# How a Minibinder Meets Alpha-Galactosidase: Questions and Results

The target is alpha-galactosidase from Strongyloidea, possibly a single domain of it; enzymes of this family remove terminal alpha-linked galactose from larger molecules. The partner is a 69-residue minibinder.

The site poses a mixed chemical problem. The target's helices offer the aromatic residues W21 and W24, with Q13, V16 and Q17 nearby. One target strand carries L64 and the positively charged R67, while a loop carries the negatively charged E97 and E98. Other loops add M1, V3, N8 and P27. A binder has to cover nonpolar surface and also answer charges of both signs.

No laboratory measurement supports what follows: structures and outcomes alike are computed.

Target sequence: MLVVGLPNVTTDQAMVQMTLWSIWSAPLIMSNDLRVLKPEIKNILLNRDVIAVDQDPLGIMGKLVRRIEYVSIYVKPITPVLNGKSSYAVAVVNMHEEKDKQINFSLSSIGLTNENGYLLRNLWTGEDKGHVEPSYLLSFKLRPTSVSFAKLTVE

Starting binder, the first template: MRRERVLSLEEFDDFRMSFPDIEPVSAEDGFIHFRLRDKDGNEYDAYVNLITEYDKKNRLRFRVILERR

Structure prediction before any mutation:
Amino acid sequence: MLVVGLPNVTTDQAMVQMTLWSIWSAPLIMSNDLRVLKPEIKNILLNRDVIAVDQDPLGIMGKLVRRIEYVSIYVKPITPVLNGKSSYAVAVVNMHEEKDKQINFSLSSIGLTNENGYLLRNLWTGEDKGHVEPSYLLSFKLRPTSVSFAKLTVE
Amino acid sequence: MRRERVLSLEEFDDFRMSFPDIEPVSAEDGFIHFRLRDKDGNEYDAYVNLITEYDKKNRLRFRVILERR
């Protein structure tokens, strides 16, 4: 059950919950009335890109692939799959409840090694970075209890 | 044997690292049900939900009910 509708849940907390549920392929069951939610929380619950990762037809649960100093990186195989090469959703979660965190890592370091590269899209902001290679360095600055969530689509 | 724990986000990651085999089974009544196997081959059912800590910071916590199979 999503707890996003509870009093005093911040937008960062809501994004963390939605991201983790999406990574884990958990059913996004909402028992509350969307009409009474704050607009920013409602937009988080209705984010089609995040929901699509949750409901991805592969049905493969994402895994924790790296943790460095309170920052956890989850990788989930998703569609499309081209020539046996998977697309991926990548979540970067700052598990620290009080400190900002900065982290940098390459796509190849987390197992994204397709020589044809990927199309990179941030799922919360909607930003399209376009084509990136496995050597591309992802860089994140994360507020306490916050997340960055992206998909990397094979082409 | 049934154990209940309330874990921070970091503690939940540590909990998951203790179980190399973890598989979601179902999600009903506000819980995600995972099937787990530890390094020694012991099997567990974990029932996990997300709660907020009822204090002034309203921090996210995982409530985990762990049962040995």
């Amino acid at each position: 059950m999503l707890v996003v509708g509870l009093p005093n849940v911040t937008t960062d907390q809501a994004m963390v919950q939605m991201t983790l549920w999406s990574i884990w392929s958990a059913p996004l069951i909402m028992s509350n009335d969307l009409r009474v939610l704050k607009p920013e929380i409602k937009n988080i619950l209705l984010n089609r890109d995040v929901i699509a990762v949750d409901q991805d037809p592969l049905g493969i649960m994402g895994k924790l692939v790296r943790r460095i100093e309170y920052v956890s990186i989850y990788v989930k195989p998703i569609t499309p799959v081209l020539n046996g090469k998977s697309s991926y959703a990548v979540a970067v979660v700052n598990m620290h409840e009080e400190k900002d965190k900065q982290i940098n890592f390459s796509l190849s370091s987390i197992g994204l090694t397709n020589e044809n590269g990927y199309l990179l899209r941030n799922l919360w902001t909607g930003e399209d970075k376009g084509h990136v290679e496995p050597s591309y360095l992802l860089s994140f600055k994360l507020r306490p209890t916050s997340v960055s969530f992206a998909k990397l689509t094979v082409e | 044997m049934r154990r209940e724990r309330v874990l921070s986000l970091e503690e939940f990651d540590d909990f998951r690292m203790s179980f190399p085999d973890i598989e979601p089974v179902s999600a009903e009544d506000g819980f995600i049900h995972f099937r787990l196997r530890d390094k020694d081959g012991n099997e567990y059912d974990a029932y996990v939900n997300l709660i907020t800590e009822y204090d002034k910071k309203n921090r996210l916590r995982f409530r985990v009910i762990l049962e040995r199979r």

Each candidate alters the current template. Try to predict each result before reading on.

## 1. Position 13

What happens when the binder's D13, in helix 1, undergoes the replacement D13→G?

Result: The change is predicted to be neutral, so the template stays. D13 packs against the target's L64 and hydrogen-bonds to S72 and Y74. G13 has only light contact with L64 and R67. Meanwhile, the binder's E10 forms a salt bridge with R67, which may offset the lost polar contacts.

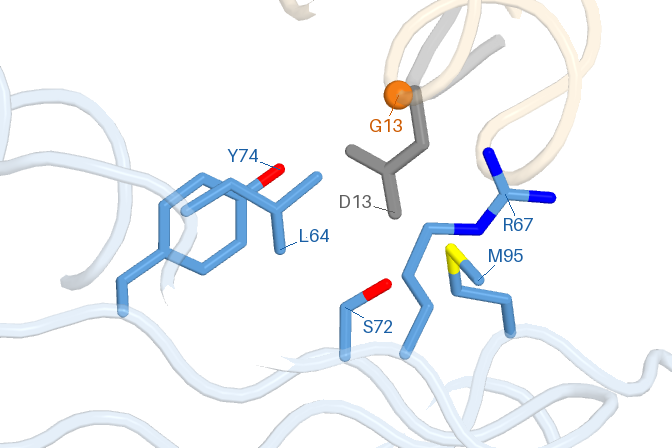
Close-up of D13→G with the old side chain in gray, the new one in orange and the target's L64, R67, S72, Y74 and M95 in blue. Here and below, any dashes link polar atoms that lie close in one sampled model; some don't hold up in repeat predictions, and the text doesn't count them.

## 2. Position 14

D14 is the next residue along helix 1. What does the charge reversal D14→R do?

Result: Predicted affinity is about the same, and the template is kept. D14 forms a salt bridge with the target's R67, whereas R14 places a like charge close to it. The binder's E10 and D13 both pair with R67 in this candidate, so neighboring acids probably compensate. I32 loses its packing on the target's A26.

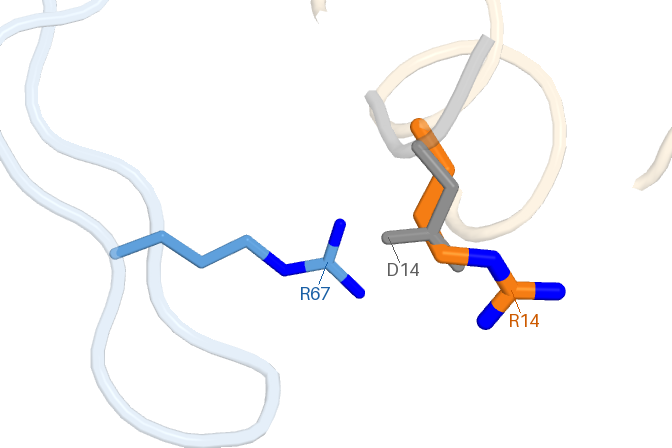
Close-up of D14→R beside the target's R67.

## 3. Positions 10 and 50

Two replacements arrive together: E10→Y in helix 1 and L50→F in strand 4. Is the pair better than the template?

Result: Yes, this candidate is a better predicted binder and becomes the template. E10 packs on the target's Y70; Y10 packs on R67, Y70 and M95, and its backbone hydrogen-bonds to R67. F50 keeps the contacts L50 has with V3, Q17 and W21. Larger aromatic side chains may suit this surface, but the two contributions cannot be separated.

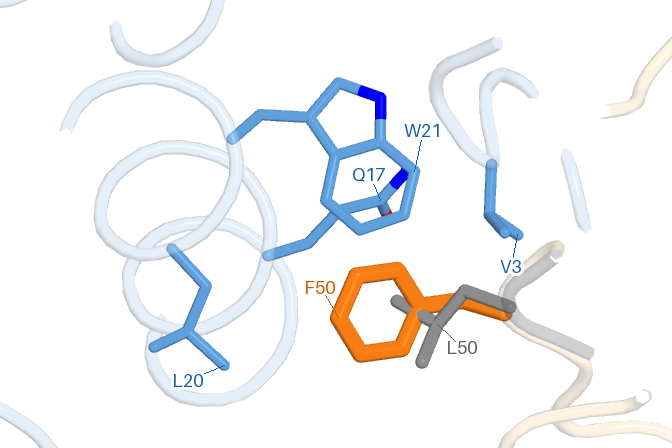
Close-up of L50→F with the target's V3, Q17, L20 and W21.

## 4. Position 24

In strand 2, what follows from P24→T?

Result: The candidate ranks higher and is the new template. P24 packs on the target's M61. T24 gives that up, and its side chain hydrogen-bonds to the backbone of W24. Threonine has a hydroxyl group that proline lacks, which probably helps here. Elsewhere, D13 packs on R67, F34 packs on W24, and the backbones of the binder's G30 and the target's M1 hydrogen-bond.

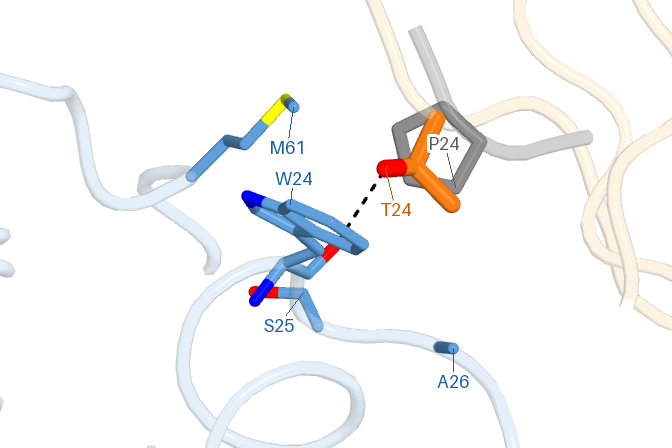
Close-up of P24→T with the target's W24, S25, A26 and M61.

## 5. Positions 27, 31, 50 and 58

Now four replacements are combined: A27→V in strand 2, F31→I in strand 3, F50→M in strand 4 and N58→G in strand 5. How does the set compare?

Result: It is less likely to bind, by the model, and the template is unchanged. V27 adds packing on the target's A26 to that on P27. I31 loses F31's slight contact with M1. M50 keeps Q17 and W21 but loses V3 and L20. G58 keeps the backbone hydrogen bond to Q13, without N58's side-chain hydrogen bond to the backbone of N8. Losing the aromatic ring at position 50 may contribute, though no single edit can be blamed.

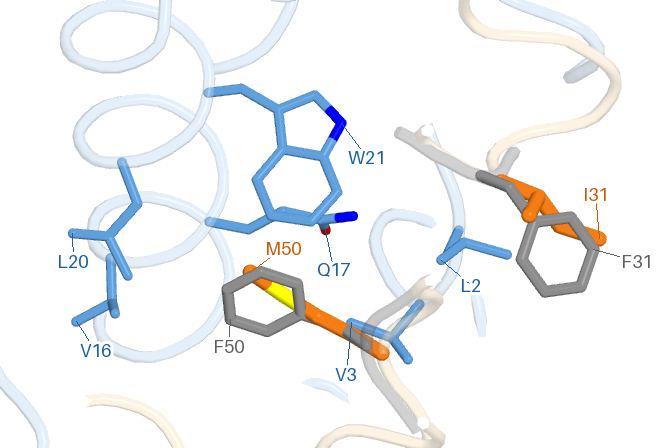
Close-up of F50→M and F31→I with the target's L2, V3, V16, Q17, L20 and W21.

## 6. Positions 16 and 59

R16→F, in helix 1, is paired with R59→N, in strand 5. Does removing two positive charges matter?

Result: By prediction the pair is neutral, and the template carries on. F16 packs on the target's M61 as well as on W24, which R16 already covers. At position 59, arginine's salt bridges with E97 and E98 give way to a hydrogen bond from N59 to E97. Added nonpolar contact may balance the lost charge pairing, but the pair hides each separate effect.

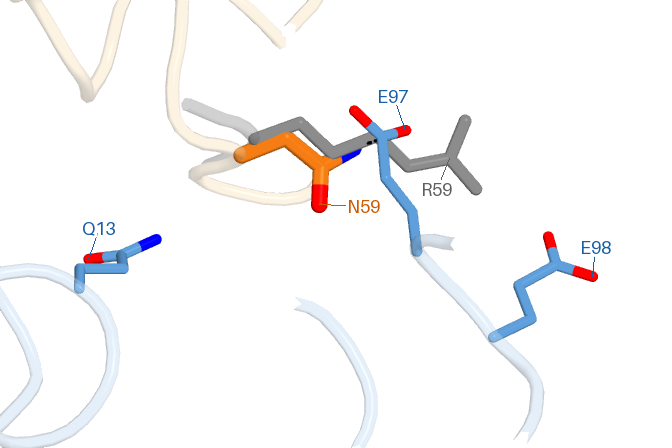
Close-up of R59→N with the target's Q13, E97 and E98.

## 7. Position 29

D29 lies in a loop of the binder. What does D29→N change?

Result: Almost nothing in predicted affinity, so the template remains. The backbone of D29 hydrogen-bonds with the backbone of the target's M1; N29 makes only slight contact there. The model apparently gives that one hydrogen bond little weight.

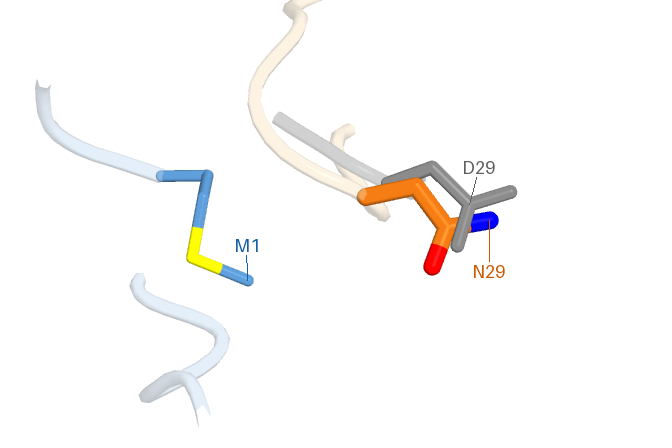
Close-up of D29→N beside the target's M1.

## 8. Positions 17 and 26

Here M17→E, in helix 1, comes with S26→G, in strand 2. Does a new negative charge fit?

Result: The pair is predicted to be beneficial and gives a new template. E17 keeps M17's packing on the target's L64 and adds a salt bridge with R67. Position 26 has only slight contact with P27 before and after. The attraction between opposite charges is a likely reason, although S26→G is not tested alone.

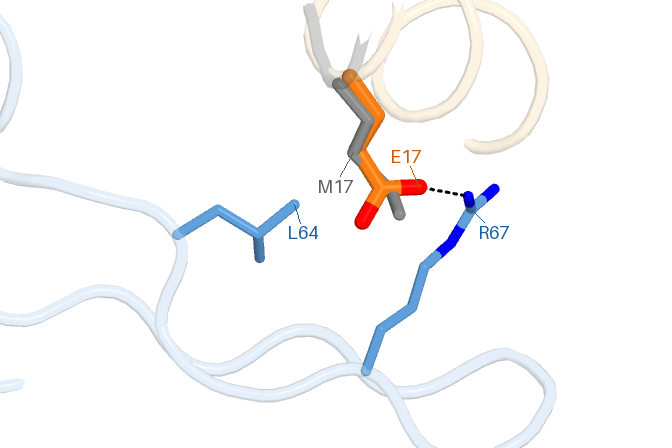
Close-up of M17→E with the target's L64 and R67.

## 9. Position 9

L9 sits near the start of helix 1. Is the larger ring of L9→F an advantage?

Result: No, the candidate is a poorer predicted binder, and the template holds. L9 packs on the target's M95, and F9 reaches V16 and L20 too. However, the binder's E17 loses its salt bridge with R67. That lost charge pairing may outweigh the added nonpolar contact.

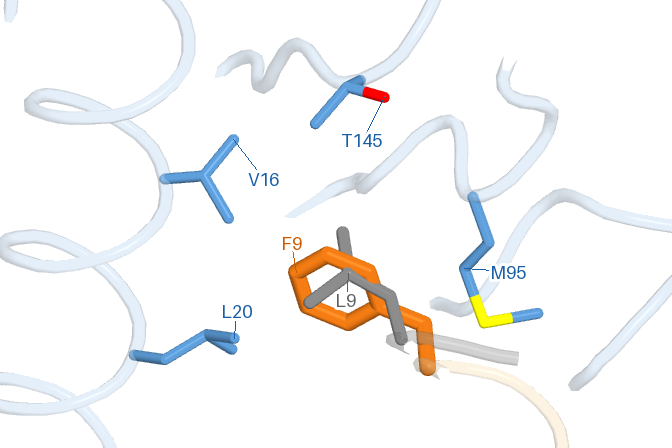
Close-up of L9→F with the target's V16, L20, M95 and T145.

## 10. Positions 17 and 61

E17→G, in helix 1, is combined with R61→F, in strand 5. Can the interface spare both charges?

Result: Predicted affinity decreases, and the template is retained. E17 packs on the target's L64 and pairs with R67, while R61 pairs with E97. Neither G17 nor F61 keeps a lasting contact, and the binder's R59 also loses its salt bridge with E98. Lost charge pairing is the probable cause, with the two shares unresolved.

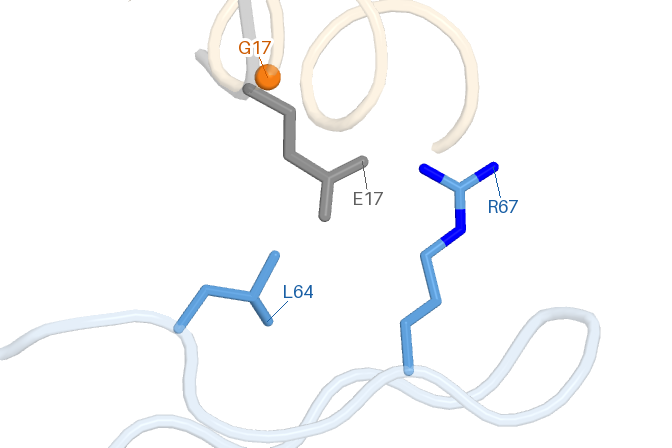
Close-up of E17→G with the target's L64 and R67.

## 11. Positions 12 and 51

What do F12→L, in helix 1, and I51→F, in strand 4, do together?

Result: They rank lower than the template, which stays in place. L12 still packs on the target's W24, as F12 does, and F51 makes only slight contact with L6. Around them, D13 trades packing on L64 for packing on M95 and a salt bridge with R67, and Y10 packs on M95. E17 loses its salt bridge with R67, and I32 its packing on W24. The lost E17 pairing may matter, but these mixed shifts leave the cause open.

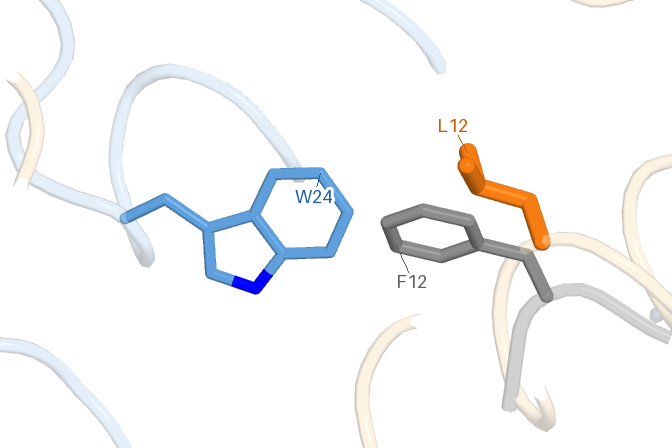
Close-up of F12→L beside the target's W24.

## 12. Position 27

A27→V, part of the earlier set of four, now appears alone in strand 2. How does it fare?

Result: Predicted affinity increases, and V27 enters the template. A27 packs on the target's P27; V27 packs on W21 and A26 as well. The binder's F50 gains packing on W24, while R16 loses its own. A larger nonpolar side chain probably covers this nonpolar patch better. This also suggests that V27 is not what held back the earlier set, though the template has changed since then.

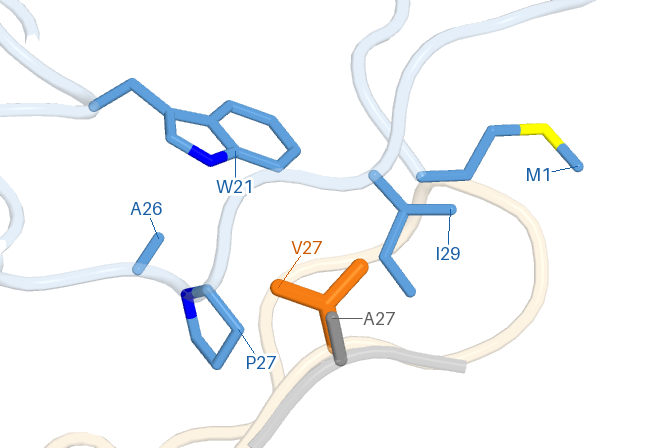
Close-up of A27→V with the target's M1, W21, A26, P27 and I29.

## 13. Positions 49 and 58

Two asparagines are replaced: N49→W in strand 4 and N58→H in strand 5. Do the larger rings help?

Result: The pair is predicted to be deleterious, and the template is kept. W49, like N49, has no lasting contact with the target. H58 keeps packing on N8 and the backbone hydrogen bond to Q13, but loses N58's side-chain hydrogen bond to the backbone of N8. R16 regains packing on W24 and K57 pairs with E98, while F50 loses W24. These contacts do not clearly explain the drop.

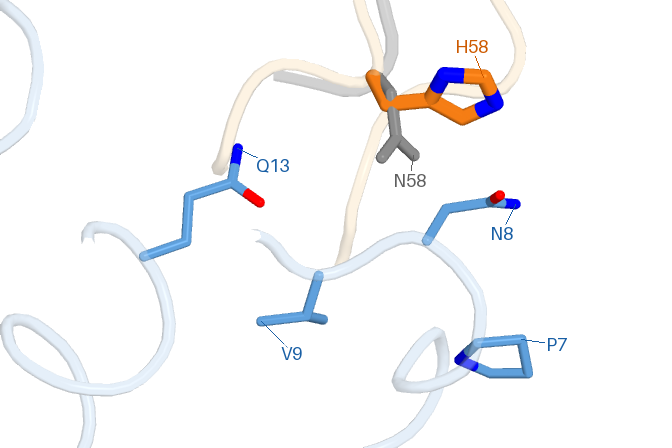
Close-up of N58→H with the target's P7, N8, V9 and Q13.

## 14. Positions 16, 23, 52 and 59

Four replacements come together: R16→M in helix 1, E23→R in strand 2, T52→I in strand 4 and R59→K in strand 5. What is their combined effect?

Result: The candidate is more likely to bind, by the model, and becomes the template. M16 loses R16's slight contact with the target's G62 and L64, and R23 touches M61 as lightly as E23 does. I52 adds slight contact with V3 to that with V9 and Q13. K59 keeps packing on E97 but exchanges R59's salt bridges with E97 and E98 for a side-chain hydrogen bond to the backbone of E97. Y54 gains a hydrogen bond to the backbone of P7, as N58 loses its own to N8. Nonpolar I52 may suit V3 and V9, but credit belongs only to the set.

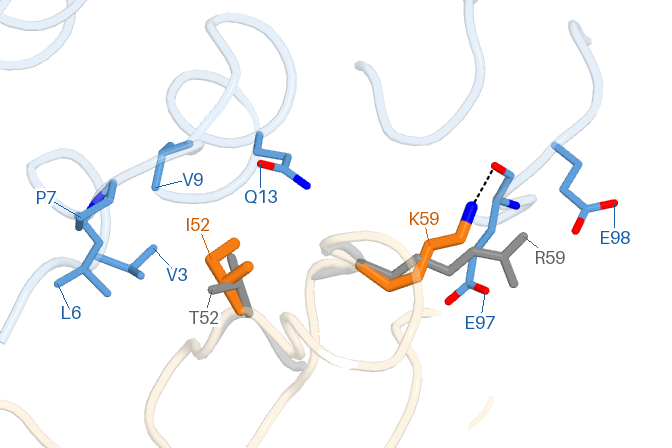
Close-up of R59→K and T52→I with the target's V3, L6, P7, V9, Q13, E97 and E98.

## 15. Positions 30 and 60

G30→H, in a loop, joins L60→Q, in strand 5. Does added polarity pay?

Result: This is a poorer predicted binder, so the template stays. H30 packs on the target's M1 in place of G30's backbone hydrogen bond with it. Q60 packs on Q13 and Q17 and hydrogen-bonds to Q17, but loses L60's packing on V16 and T145. E17 also loses its salt bridge with R67. A polar side chain probably suits V16 less well than leucine does, though the pair blurs the cause.

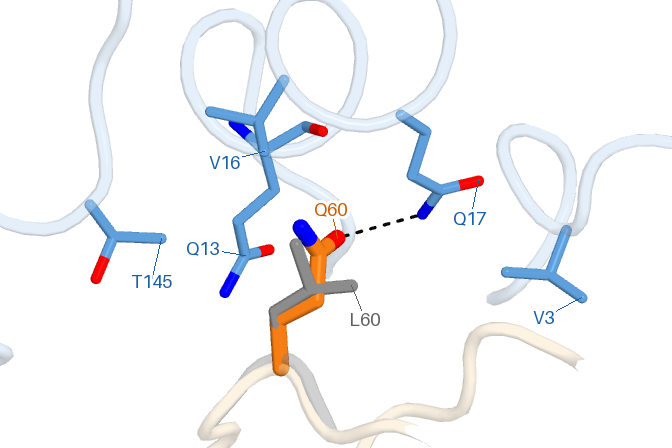
Close-up of L60→Q with the target's V3, Q13, V16, Q17 and T145.

## 16. Positions 10 and 54

Two tyrosines are replaced, Y10→S in helix 1 and Y54→K in a loop. Are their rings essential?

Result: Apparently not: the pair ranks level with the template, which is retained. S10 keeps the backbone hydrogen bond to the target's R67 and the packing on Y70, and adds a side-chain hydrogen bond to R67. K54 touches N8 only lightly, without Y54's hydrogen bond to the backbone of P7. The new polar contact at R67 may offset that loss.

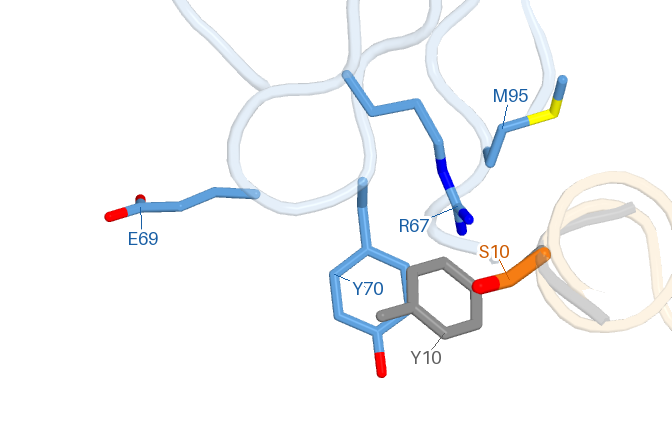
Close-up of Y10→S with the target's R67, E69, Y70 and M95.

## 17. Positions 12, 52, 54 and 61

The next set holds F12→Y in helix 1, I52→L in strand 4, Y54→M in a loop and R61→Q in strand 5. What does it do?

Result: Predicted affinity falls by a large margin, and the template is unchanged. Y12 still packs on the target's W24, and L52 packs on V3, L6 and V9. But M54 loses the hydrogen bond to the backbone of P7, and Q61 loses the salt bridge with E97. Nearby, V27 loses W21 and L60 loses T145, while K59 exchanges its hydrogen bond to the backbone of E97 for a salt bridge. The missing charge at position 61 may contribute, but four edits share the result.

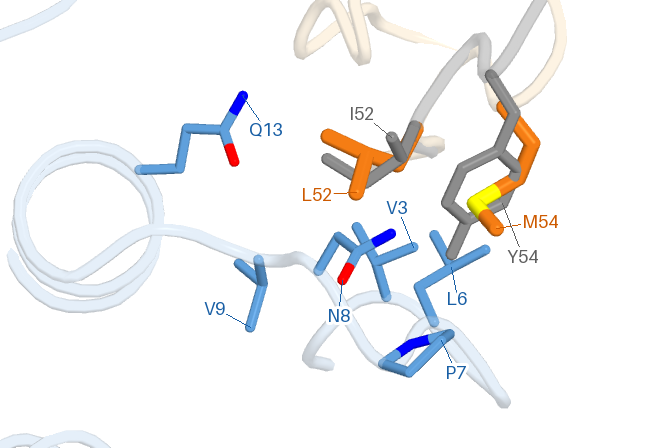
Close-up of I52→L and Y54→M with the target's V3, L6, P7, N8, V9 and Q13.

## 18. Positions 30 and 59

Finally, G30→L, in a loop, is paired with K59→H, in strand 5. Does the pair improve on the template?

Result: It ranks lower, so the template stands. L30 packs on the target's M1 but gives up G30's backbone hydrogen bond with it. H59 packs on E97 without K59's hydrogen bond to that residue's backbone. Losing both hydrogen bonds may contribute, yet N59 and F16 together were neutral despite similar losses, so the contacts explain this only in part.

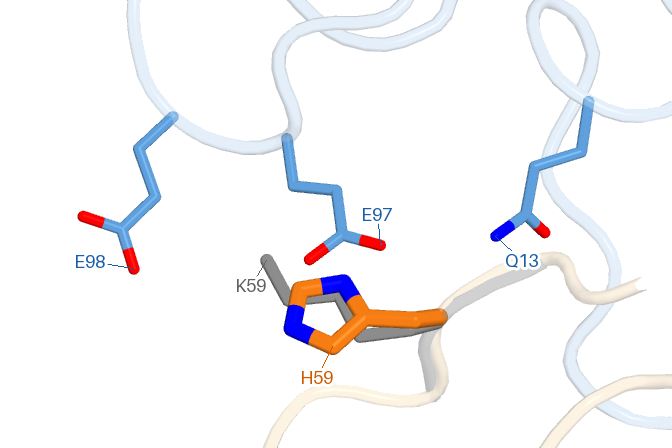
Close-up of K59→H with the target's Q13, E97 and E98.

## The final design

The best design is the template set by candidate 14. It is predicted to be a far better binder than the starting design.

Final binder: MRRERVLSLYEFDDFMESFPDIRTVGVEDGFIHFRLRDKDGNEYDAYVNFIIEYDKKNKLRFRVILERR

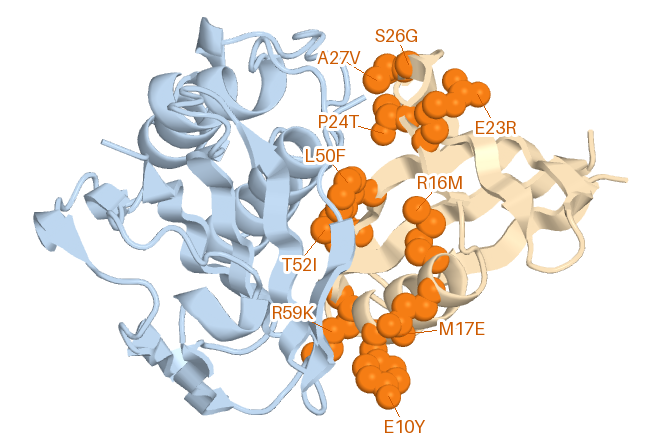
The whole final complex, with the target in pale blue, the binder in pale orange and the side chains that differ from the start shown as orange spheres.

## What this target wants from a binder

The predictions favor nonpolar side chains over the target's W21 and W24. Valine at binder position 27 has the clearest support, since it helps when tested alone. Phenylalanine at 50 arrives in a successful pair and leaves in a losing set, so its support is good but indirect. Phenylalanine at 12 is worth keeping, as both replacements there belong to losing sets. Leucine at 60 suits V16, with the same caution.

Near R67, the predictions favor negative charge. Glutamate at 17 is present in a gain and absent in a loss, each time with another edit. D13 and D14 are individually replaceable, perhaps because neighboring acids can cover for them. Position 10 accepts tyrosine or serine. Leucine at 9 is preferable to phenylalanine, which costs predicted affinity on its own.

Near E97 and E98, arginine at 61 looks worth keeping, because both sets that remove it do worse. Position 59 is more flexible: lysine belongs to the best design, asparagine is tolerated in one pair, and histidine appears in a losing one.

Small polar contacts can matter too. Threonine at 24, tested alone, improves the prediction as it gains a hydrogen bond to the backbone of W24. Glycine at 30 is the cautious choice, since histidine and leucine there both sit in losing pairs.

What to avoid, then, is stripping away charge partners for R67 and E97, placing polar side chains against V16, and assuming that a larger ring or an extra contact must help.